Side-chain preferences of a nanobody against the thioesterase THEM4

The surface covered by the starting nanobody lay mostly along the N-terminal helix of the acyl-coenzyme A thioesterase THEM4 from Bacillota, extending onto a second helix, the loop after it and the C-terminal tail. All structures and binding outcomes described here were computed, and none was measured in an assay.

Target sequence: MSEHSLTRQAMEAALRALEQQVQEEQAGTINSWLCPHFESCDPEGRIYTCSFALRKEYANPGGTLHGGLVGVIFDTAMGHLSALYAGGMTPTVTMNISYLRPVPVDGPVLVRSRLDKPGQTINYISAEAFTASAPEKILATASGAYLALRNK

Starting nanobody: QVQLVESGGGLVQAGGSLRLSCAASGLTFSSNASGWFRQAPGKEREFVAAIYRSGSTDYADSVKGRFTISRDNSKNTQYLQMNSLKPEDTAVYYCAAFLVSTSGGPSLKIYWGQGTQVTVSS

In silico complex, binder last:
């Protein structure tokens, strides 16, 4: 098999293609409302950074992002990265989230995901959430395992 | 089996035009995103243009206004119209297809063609 390395530009184009298709096919669903927007990637590190445009409607009674929706943005970002490296479907097996600081809903939130261990069957991914204005103040972290159901 | 076959490359003088074609089998361009990349000797493969399922398009800054991506769904073929060609456009041009599905969760695979040479002489 050719193992021409995944270039940054190919990785970017592939992730943008998936994002666009979510917007088109899943309009009117949570996936469309919380669709990631590509920010950057590093194929050597297997890292994907995206942003989510949040709205007041996503807030808990305290005015910050509902904890369940923090899970949605992590699962989406990590799942898209996993799909790229799986080359196929990538159902979530498990995901663990640590909530460190409130996630504001008045601006974009960034999620940086890294494929920690690629596998024939399971991809292990970690992620962290932050804002562009304070990237050193991590709002939440996640780790998860994703099946790698490769397209034939 | 997915196959992508490029054609239309060749030698052209600066300022000239070429139209590349990529015919697909084993997937349909109308249901997936696709695009063009290029690779000059000694350089990494770089993005040129993409067309998404909706018909929306993206272009690299270096080709905006000069190149146009399109597709003909009845022929399962995508095209790259390259106008106002410059020596810097000399490269092997690769068709790419992004097999994308969102039913049942995200799914993504990248397929590449074999490439077609474009040479722009000054």
């Amino acid at each position: 098999m050719s193992e021409h390395s995944l270039t940054r530009q190919a990785m970017e184009a592939a992730l943008r293609a998936l994002e666009q298709q979510v917007q088109e096919e899943q309009a009117g669903t949570i996936n469309s409302w919380l669709c990631p927007h590509f920010e950057s990637c590093d194929p050597e590190g297997r890292i994907y950074t995206c942003s989510f445009a949040l709205r007041k409607e996503y807030a808990n009674p305290g005015g910050t992002l509902h904890g369940g929706l923090v899970g949605v943005i992590f699962d989406t970002a990590m799942g898209h990265l996993s799909a790229l490296y799986a080359g196929g479907m990538t159902p979530t097996v498990t995901m663990n989230i640590s909530y460190l600081r409130p996630v504001p809903v008045d601006g974009p939130v960034l999620v940086r995901s890294r494929l920690d261990k690629p596998g024939q069957t399971i991809n292990y991914i970690s992620a962290e959430a932050f804002t562009a204005s304070a990237p050193e103040k991590i709002l939440a972290t996640a780790s998860g395992a994703y099946l790698a159901l490769r397209n034939k | 089996q997915v196959q992508l076959v490029e054609s239309g490359g060749g030698l052209v003088q600066a300022g000239g035009s070429l139209r590349l074609s990529c015919a697909a089998s084993g997937l349909t361009f109308s249901s997936n995103a696709s695009g063009w990349f290029r690779q000059a000797p000694g350089k990494e493969r770089e993005f040129v243009a993409a067309i998404y399922r909706s018909g929306s398009t993206d272009y690299a800054d270096s080709v905006k206004g000069r190149f146009t991506i399109s597709r003909d769904n009845s022929k399962n073929t995508q095209y790259l119209q390259m106008n106002s060609l410059k020596p810097e456009d000399t490269a092997v041009y690769y068709c790419a297809a992004f097999l994308v599905s969102t039913s049942g969760g995200p799914s993504l695979k990248i397929y590449w063609g074999q490439g077609t040479q474009v040479t722009v002489s000054s």

Residues are numbered sequentially along each chain, without an antibody numbering scheme. Every swap was made in the binder, and each mutant was compared with the parent sequence, meaning the best design up to that point.

1. Combining Ala33→Pro in CDR1 with Thr102→Leu in CDR3 raised predicted affinity. Pro33 rested on target Ala17, as alanine had. Leu102 gave up threonine's hydrogen bonds to target Glu25 and Gln26 but packed against both, along with Gln21 and Val22. Nonpolar packing may have outweighed those bonds, although neither swap was tested alone. Both entered the parent sequence.

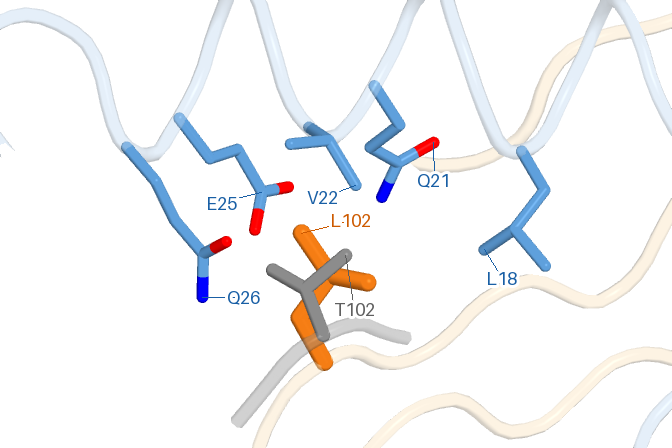
Thr102→Leu beside target Gln21, Val22, Glu25 and Gln26, with the old side chain in gray, the new one in orange and target residues in blue. In every panel, a dashed line is a polar contact in that particular model; the text counts only contacts that most of the models share.

2. Predicted affinity fell with Arg53→His in CDR2 and Pro106→Gln in CDR3. The shorter, mostly neutral histidine lost arginine's salt bridge to target Glu25. Gln106 exchanged proline's packing on target Leu18 and His80 for a backbone hydrogen bond to Thr90, while binder Leu108 lost its backbone bond to target Gly88. Either swap could have been responsible.

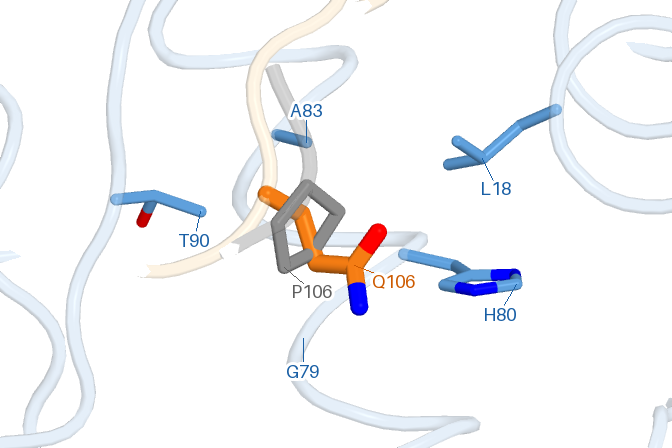
Pro106→Gln near target Leu18, His80 and Thr90.

3. The mutant carrying Leu102→Ala and Pro106→Leu showed a large fall in predicted affinity. Ala102 made backbone hydrogen bonds to target Glu25 and Gln26 but no longer reached Gln21. Leu106 kept proline's partners and added target Gly79, Ala83 and a backbone bond to Thr90. These gains came with losses elsewhere, including the bond from binder Phe47 to target Gln9, suggesting a poorer overall fit.

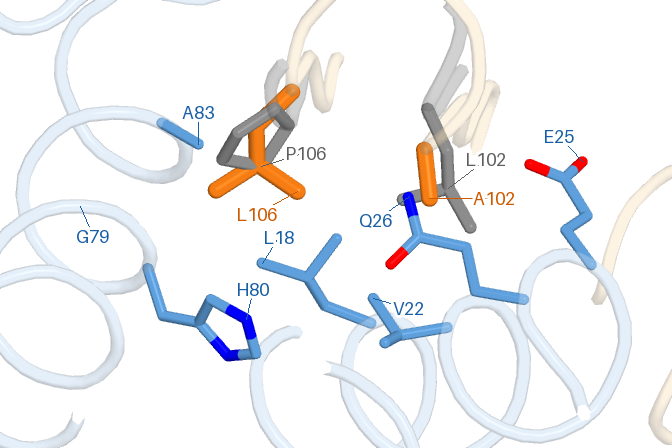
Pro106→Leu and Leu102→Ala among target Leu18, Val22, Glu25, Gln26, His80 and Ala83.

4. Ser56→Arg in CDR2, together with Leu102→Pro, sent predicted affinity sharply down. Arg56 packed against target Gln20, to which serine had hydrogen-bonded. Of leucine's partners, Pro102 retained only target Glu25. Farther along CDR3, Pro106 left target Leu18 and Leu108 lost its bond to target Gly88, so the rigid ring may have distorted the loop.

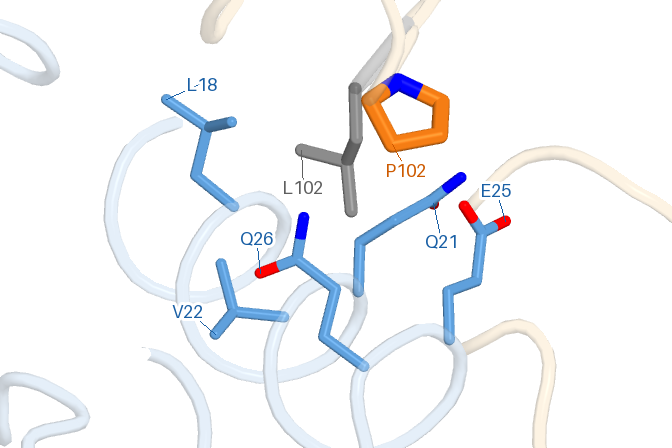
Leu102→Pro beside target Gln21, Val22, Glu25 and Gln26.

5. A steep fall in predicted affinity followed Leu99→Thr and Ser107→Trp, both in CDR3. Leu99 had only grazed target Asn151, whereas Ser107 had lain against Gly88 and Met89 and hydrogen-bonded to the Met89 backbone. The mutant could not be placed reliably on the target, leaving its contacts unknown. Tryptophan may have been too bulky, but the swap at 99 could also have mattered.

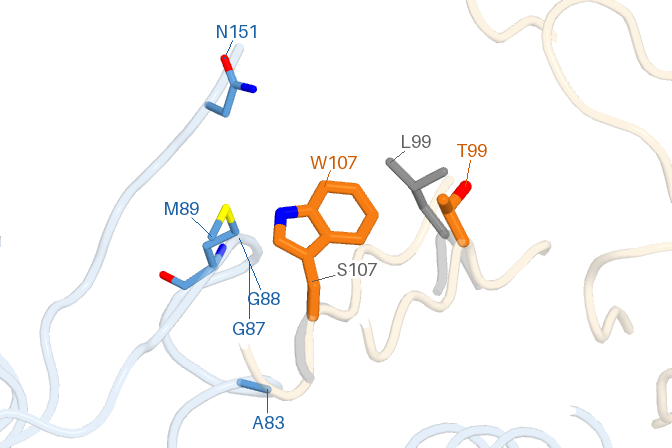
Ser107→Trp and Leu99→Thr, shown with target Gly88, Met89 and Asn151.

6. On its own, Pro33→Gly lowered predicted affinity. Glycine scarcely touched target Ala17, which proline had covered. CDR2 contacts also changed: binder Tyr52 and Arg53 gained packing, but Ser54 lost a hydrogen bond to target Glu24. A compact side chain at 33 probably filled space against the helix and steadied the neighbouring loop.

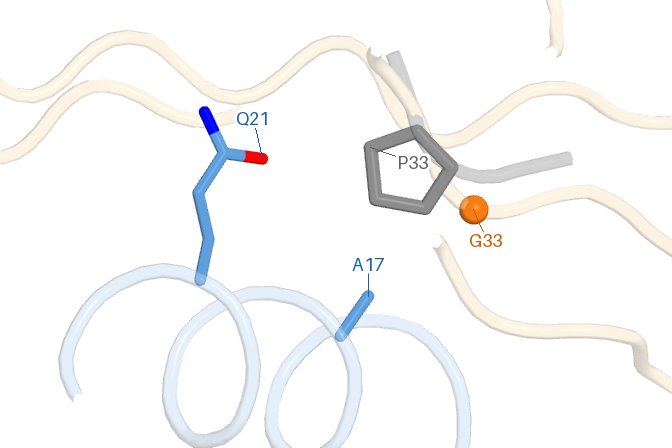
Pro33→Gly opposite target Ala17 and Gln21.

7. With Gly104→Leu and Ser107→Pro in CDR3, predicted affinity fell a long way. Gly104 had only brushed target Met89, and no dependable binding geometry emerged for the mutant. Proline cannot donate a hydrogen bond to the Met89 backbone as serine had, and both swaps restrict the shapes a loop can adopt, so either might have disrupted the fit.

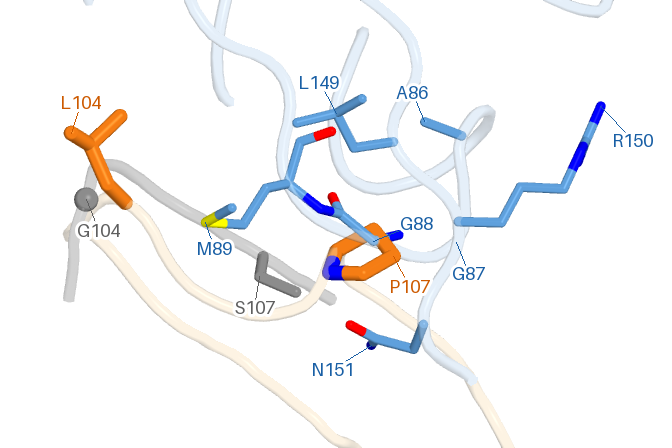
Ser107→Pro and Gly104→Leu near target Gly88, Met89 and Asn151, with the mutant laid onto the earlier design's pose.

8. Pairing Pro106→Val with Leu108→Arg reduced predicted affinity. The nanobody shifted on the target. Val106 kept target Leu18 but traded His80 for Leu84 and Gly87. Arg108 touched target Leu6 and Leu84, losing leucine's packing on Ala14 and Ala83 and its backbone bond to Gly88. A charged side chain plausibly suited this nonpolar patch poorly, and a new salt bridge from binder Glu44 to target Arg8 did not make up the difference.

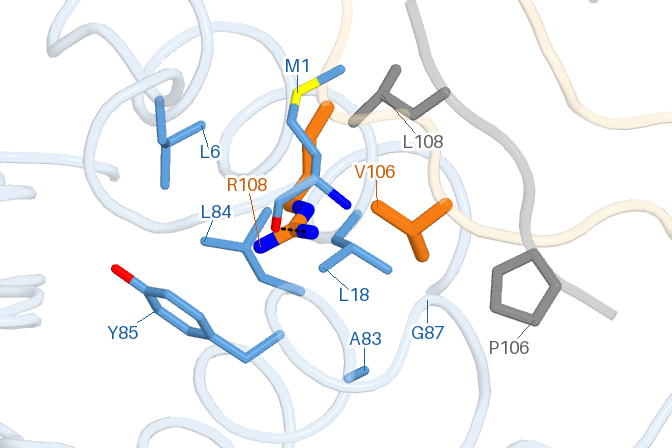
Leu108→Arg and Pro106→Val near target Leu6, Leu18, Leu84 and Gly87, with the old binder laid onto the new pose.

9. Predicted affinity declined after the single swap Ser107→Tyr. Tyrosine still lay against target Gly88 and Met89, but it hydrogen-bonded to Asn151 instead of the Met89 backbone. Tryptophan and proline also lack serine's short reach to a hydroxyl group, so all three results were consistent with a preference for a small donor beside this target loop.

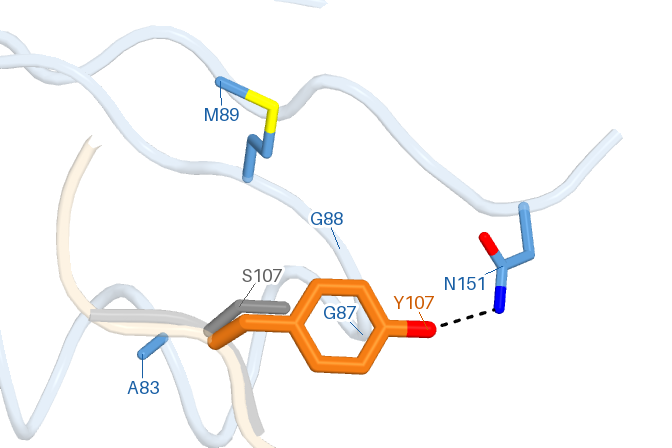
Ser107→Tyr beside target Gly88, Met89 and Asn151.

10. Val100→Ile in CDR3 brought a rise in predicted affinity. Isoleucine preserved valine's packing on target Leu18 and Gln21 and also reached Ala17, while binder Glu44 picked up a contact with target Thr7. The extra carbon probably filled space against the helix without sacrificing valine's branched, nonpolar character. This mutant became the parent sequence.

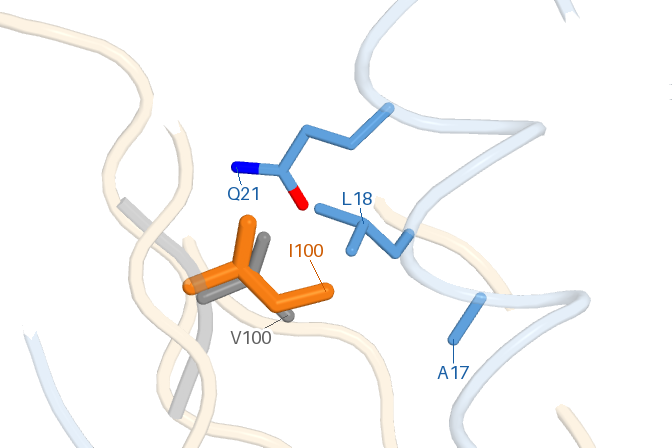
Val100→Ile against target Ala17, Leu18 and Gln21.

11. Introducing Pro33→Leu and Ile100→Gln cut predicted affinity severely. Both original residues had packed on target Ala17, with Ile100 also covering Leu18 and Gln21. The mutant's placement was too uncertain to assign contacts. Leucine may have crowded the helix, or glutamine may have brought a polar amide into a largely nonpolar site.

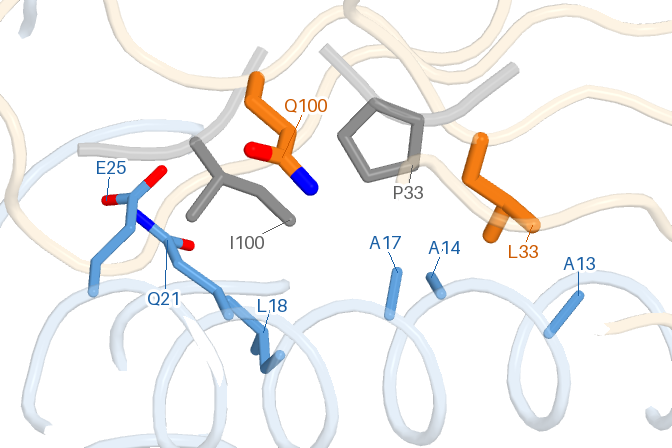
Ile100→Gln and Pro33→Leu, shown with target Ala17, Leu18 and Gln21.

12. For Arg53→Tyr with Ile100→Ser, the fall in predicted affinity was large. Again no reliable complex was obtained. Tyrosine lacked the charge that had paired with target Glu25, and serine lacked the bulk that had covered Ala17, Leu18 and Gln21. Their separate effects could not be resolved.

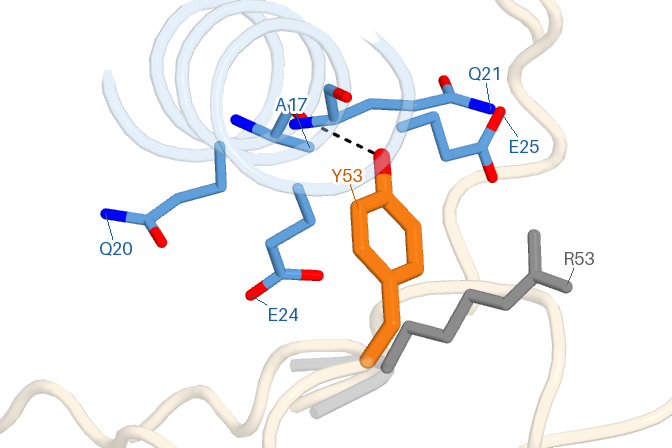
Arg53→Tyr near target Gln21, Glu24 and Glu25.

13. Ser103→Ala in CDR3 left predicted affinity essentially unchanged. Serine had made no consistent contact, and alanine only skimmed target Met89, so the hydroxyl appeared dispensable. Binder Glu44 lost its contact with target Thr7 at no evident cost. The parent sequence was retained.

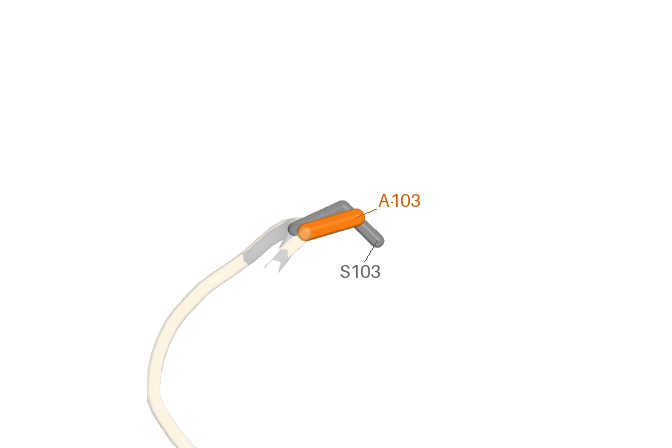
Ser103→Ala, with no target residue close enough to be drawn.

14. Predicted affinity dropped when Pro106→Ser accompanied Lys109→His in CDR3. Ser106 held on to target Leu18 but lost His80. His109 stayed against target Gly87 and hydrogen-bonded to its backbone, but left Asn151. Every mutant lacking Pro106 had fared worse than its parent, hinting that the ring's shape or rigidity mattered, though each carried a second swap.

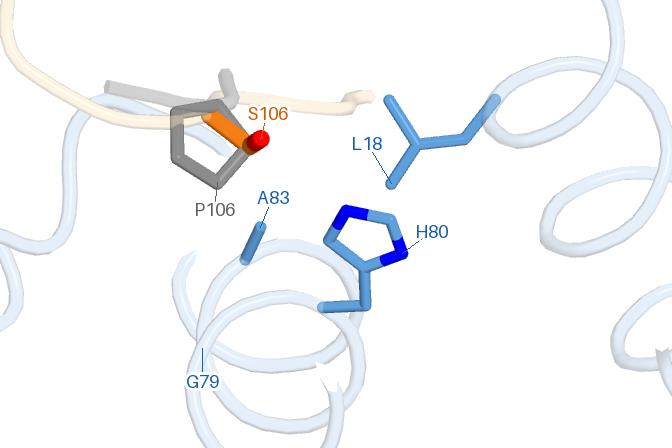
Pro106→Ser near target Leu18, His80 and Ala83.

15. Lys109→Arg made little difference to predicted affinity. Arginine kept the positive charge and the packing on target Gly87 while losing Asn151, which suggested that this tail contact contributed little. The swap was not carried forward.

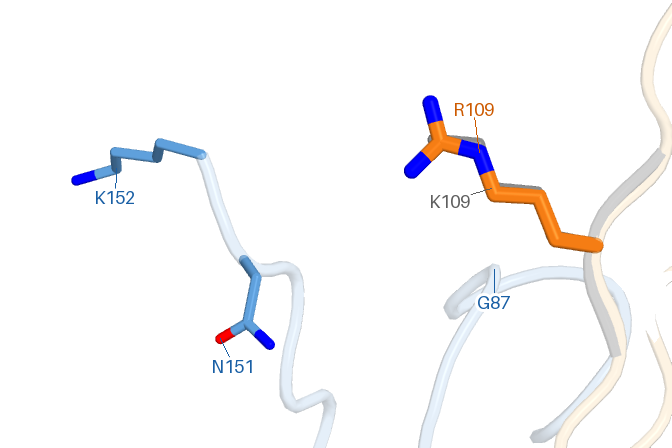
Lys109→Arg beside target Gly87, Asn151 and Lys152.

16. With Arg53→Lys and Ser56→Lys, predicted affinity rose. Lys53 maintained the salt bridge to target Glu25. Lys56 hydrogen-bonded to target Gln20, which serine had barely reached in this parent, and binder Ser31 and Pro33 gained contacts with target Gln21. Added positive charge may have suited the acidic end of the helix, although the swaps were not separated. Both were kept.

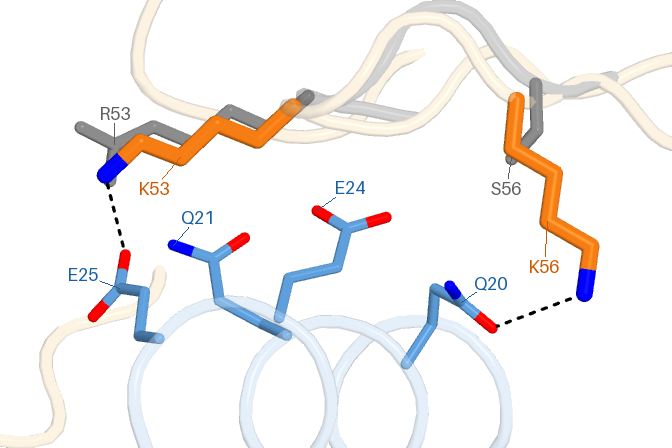
Arg53→Lys and Ser56→Lys facing target Gln20, Gln21, Glu24 and Glu25.

The best design overall was this last mutant, which carried Ala33→Pro, Arg53→Lys, Ser56→Lys, Val100→Ile and Thr102→Leu. Its predicted affinity was far higher than that of the starting nanobody, and its interface was modelled with confidence.

Final nanobody: QVQLVESGGGLVQAGGSLRLSCAASGLTFSSNPSGWFRQAPGKEREFVAAIYKSGKTDYADSVKGRFTISRDNSKNTQYLQMNSLKPEDTAVYYCAAFLISLSGGPSLKIYWGQGTQVTVSS

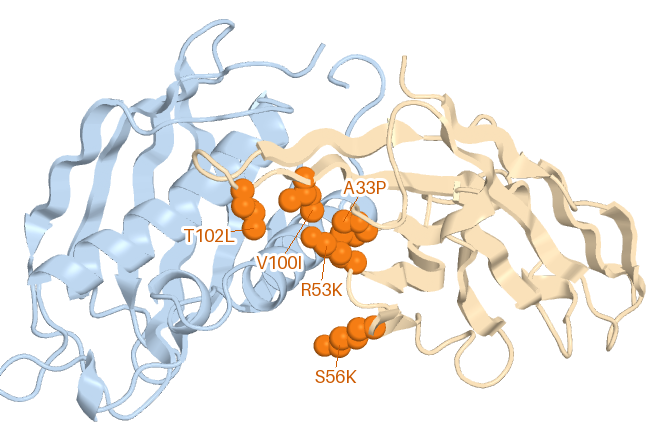
The whole final complex, with the target in pale blue, the binder in pale orange and side chains differing from the start as orange spheres.

The predictions favored nonpolar coverage of the target's N-terminal helix: a compact proline at binder position 33 over target Ala17, isoleucine at 100 across Ala17, Leu18 and Gln21, and leucine at 102 against Val22 and its neighbours. Binder Phe37, Phe47, Phe98 and Trp112 covered the earlier turns but were never varied. At the helix's polar end, the favored arrangement was a positive charge at 53 for target Glu25 and lysine at 56 for Gln20.

Toward the second helix and its loop, the predictions favored keeping binder Pro106 on target Leu18 and His80, a small hydrogen-bond donor at 107 for the Met89 backbone, and Leu108 on Ala14, Ala83 and Leu84. Position 103 tolerated alanine, and 109 tolerated arginine. The clearest choices to avoid were glycine at 33 and tyrosine at 107, each tested alone. Paired swaps also argued, less directly, against losing the charge at 53, polar residues at 100, alanine or proline at 102, and arginine at 108.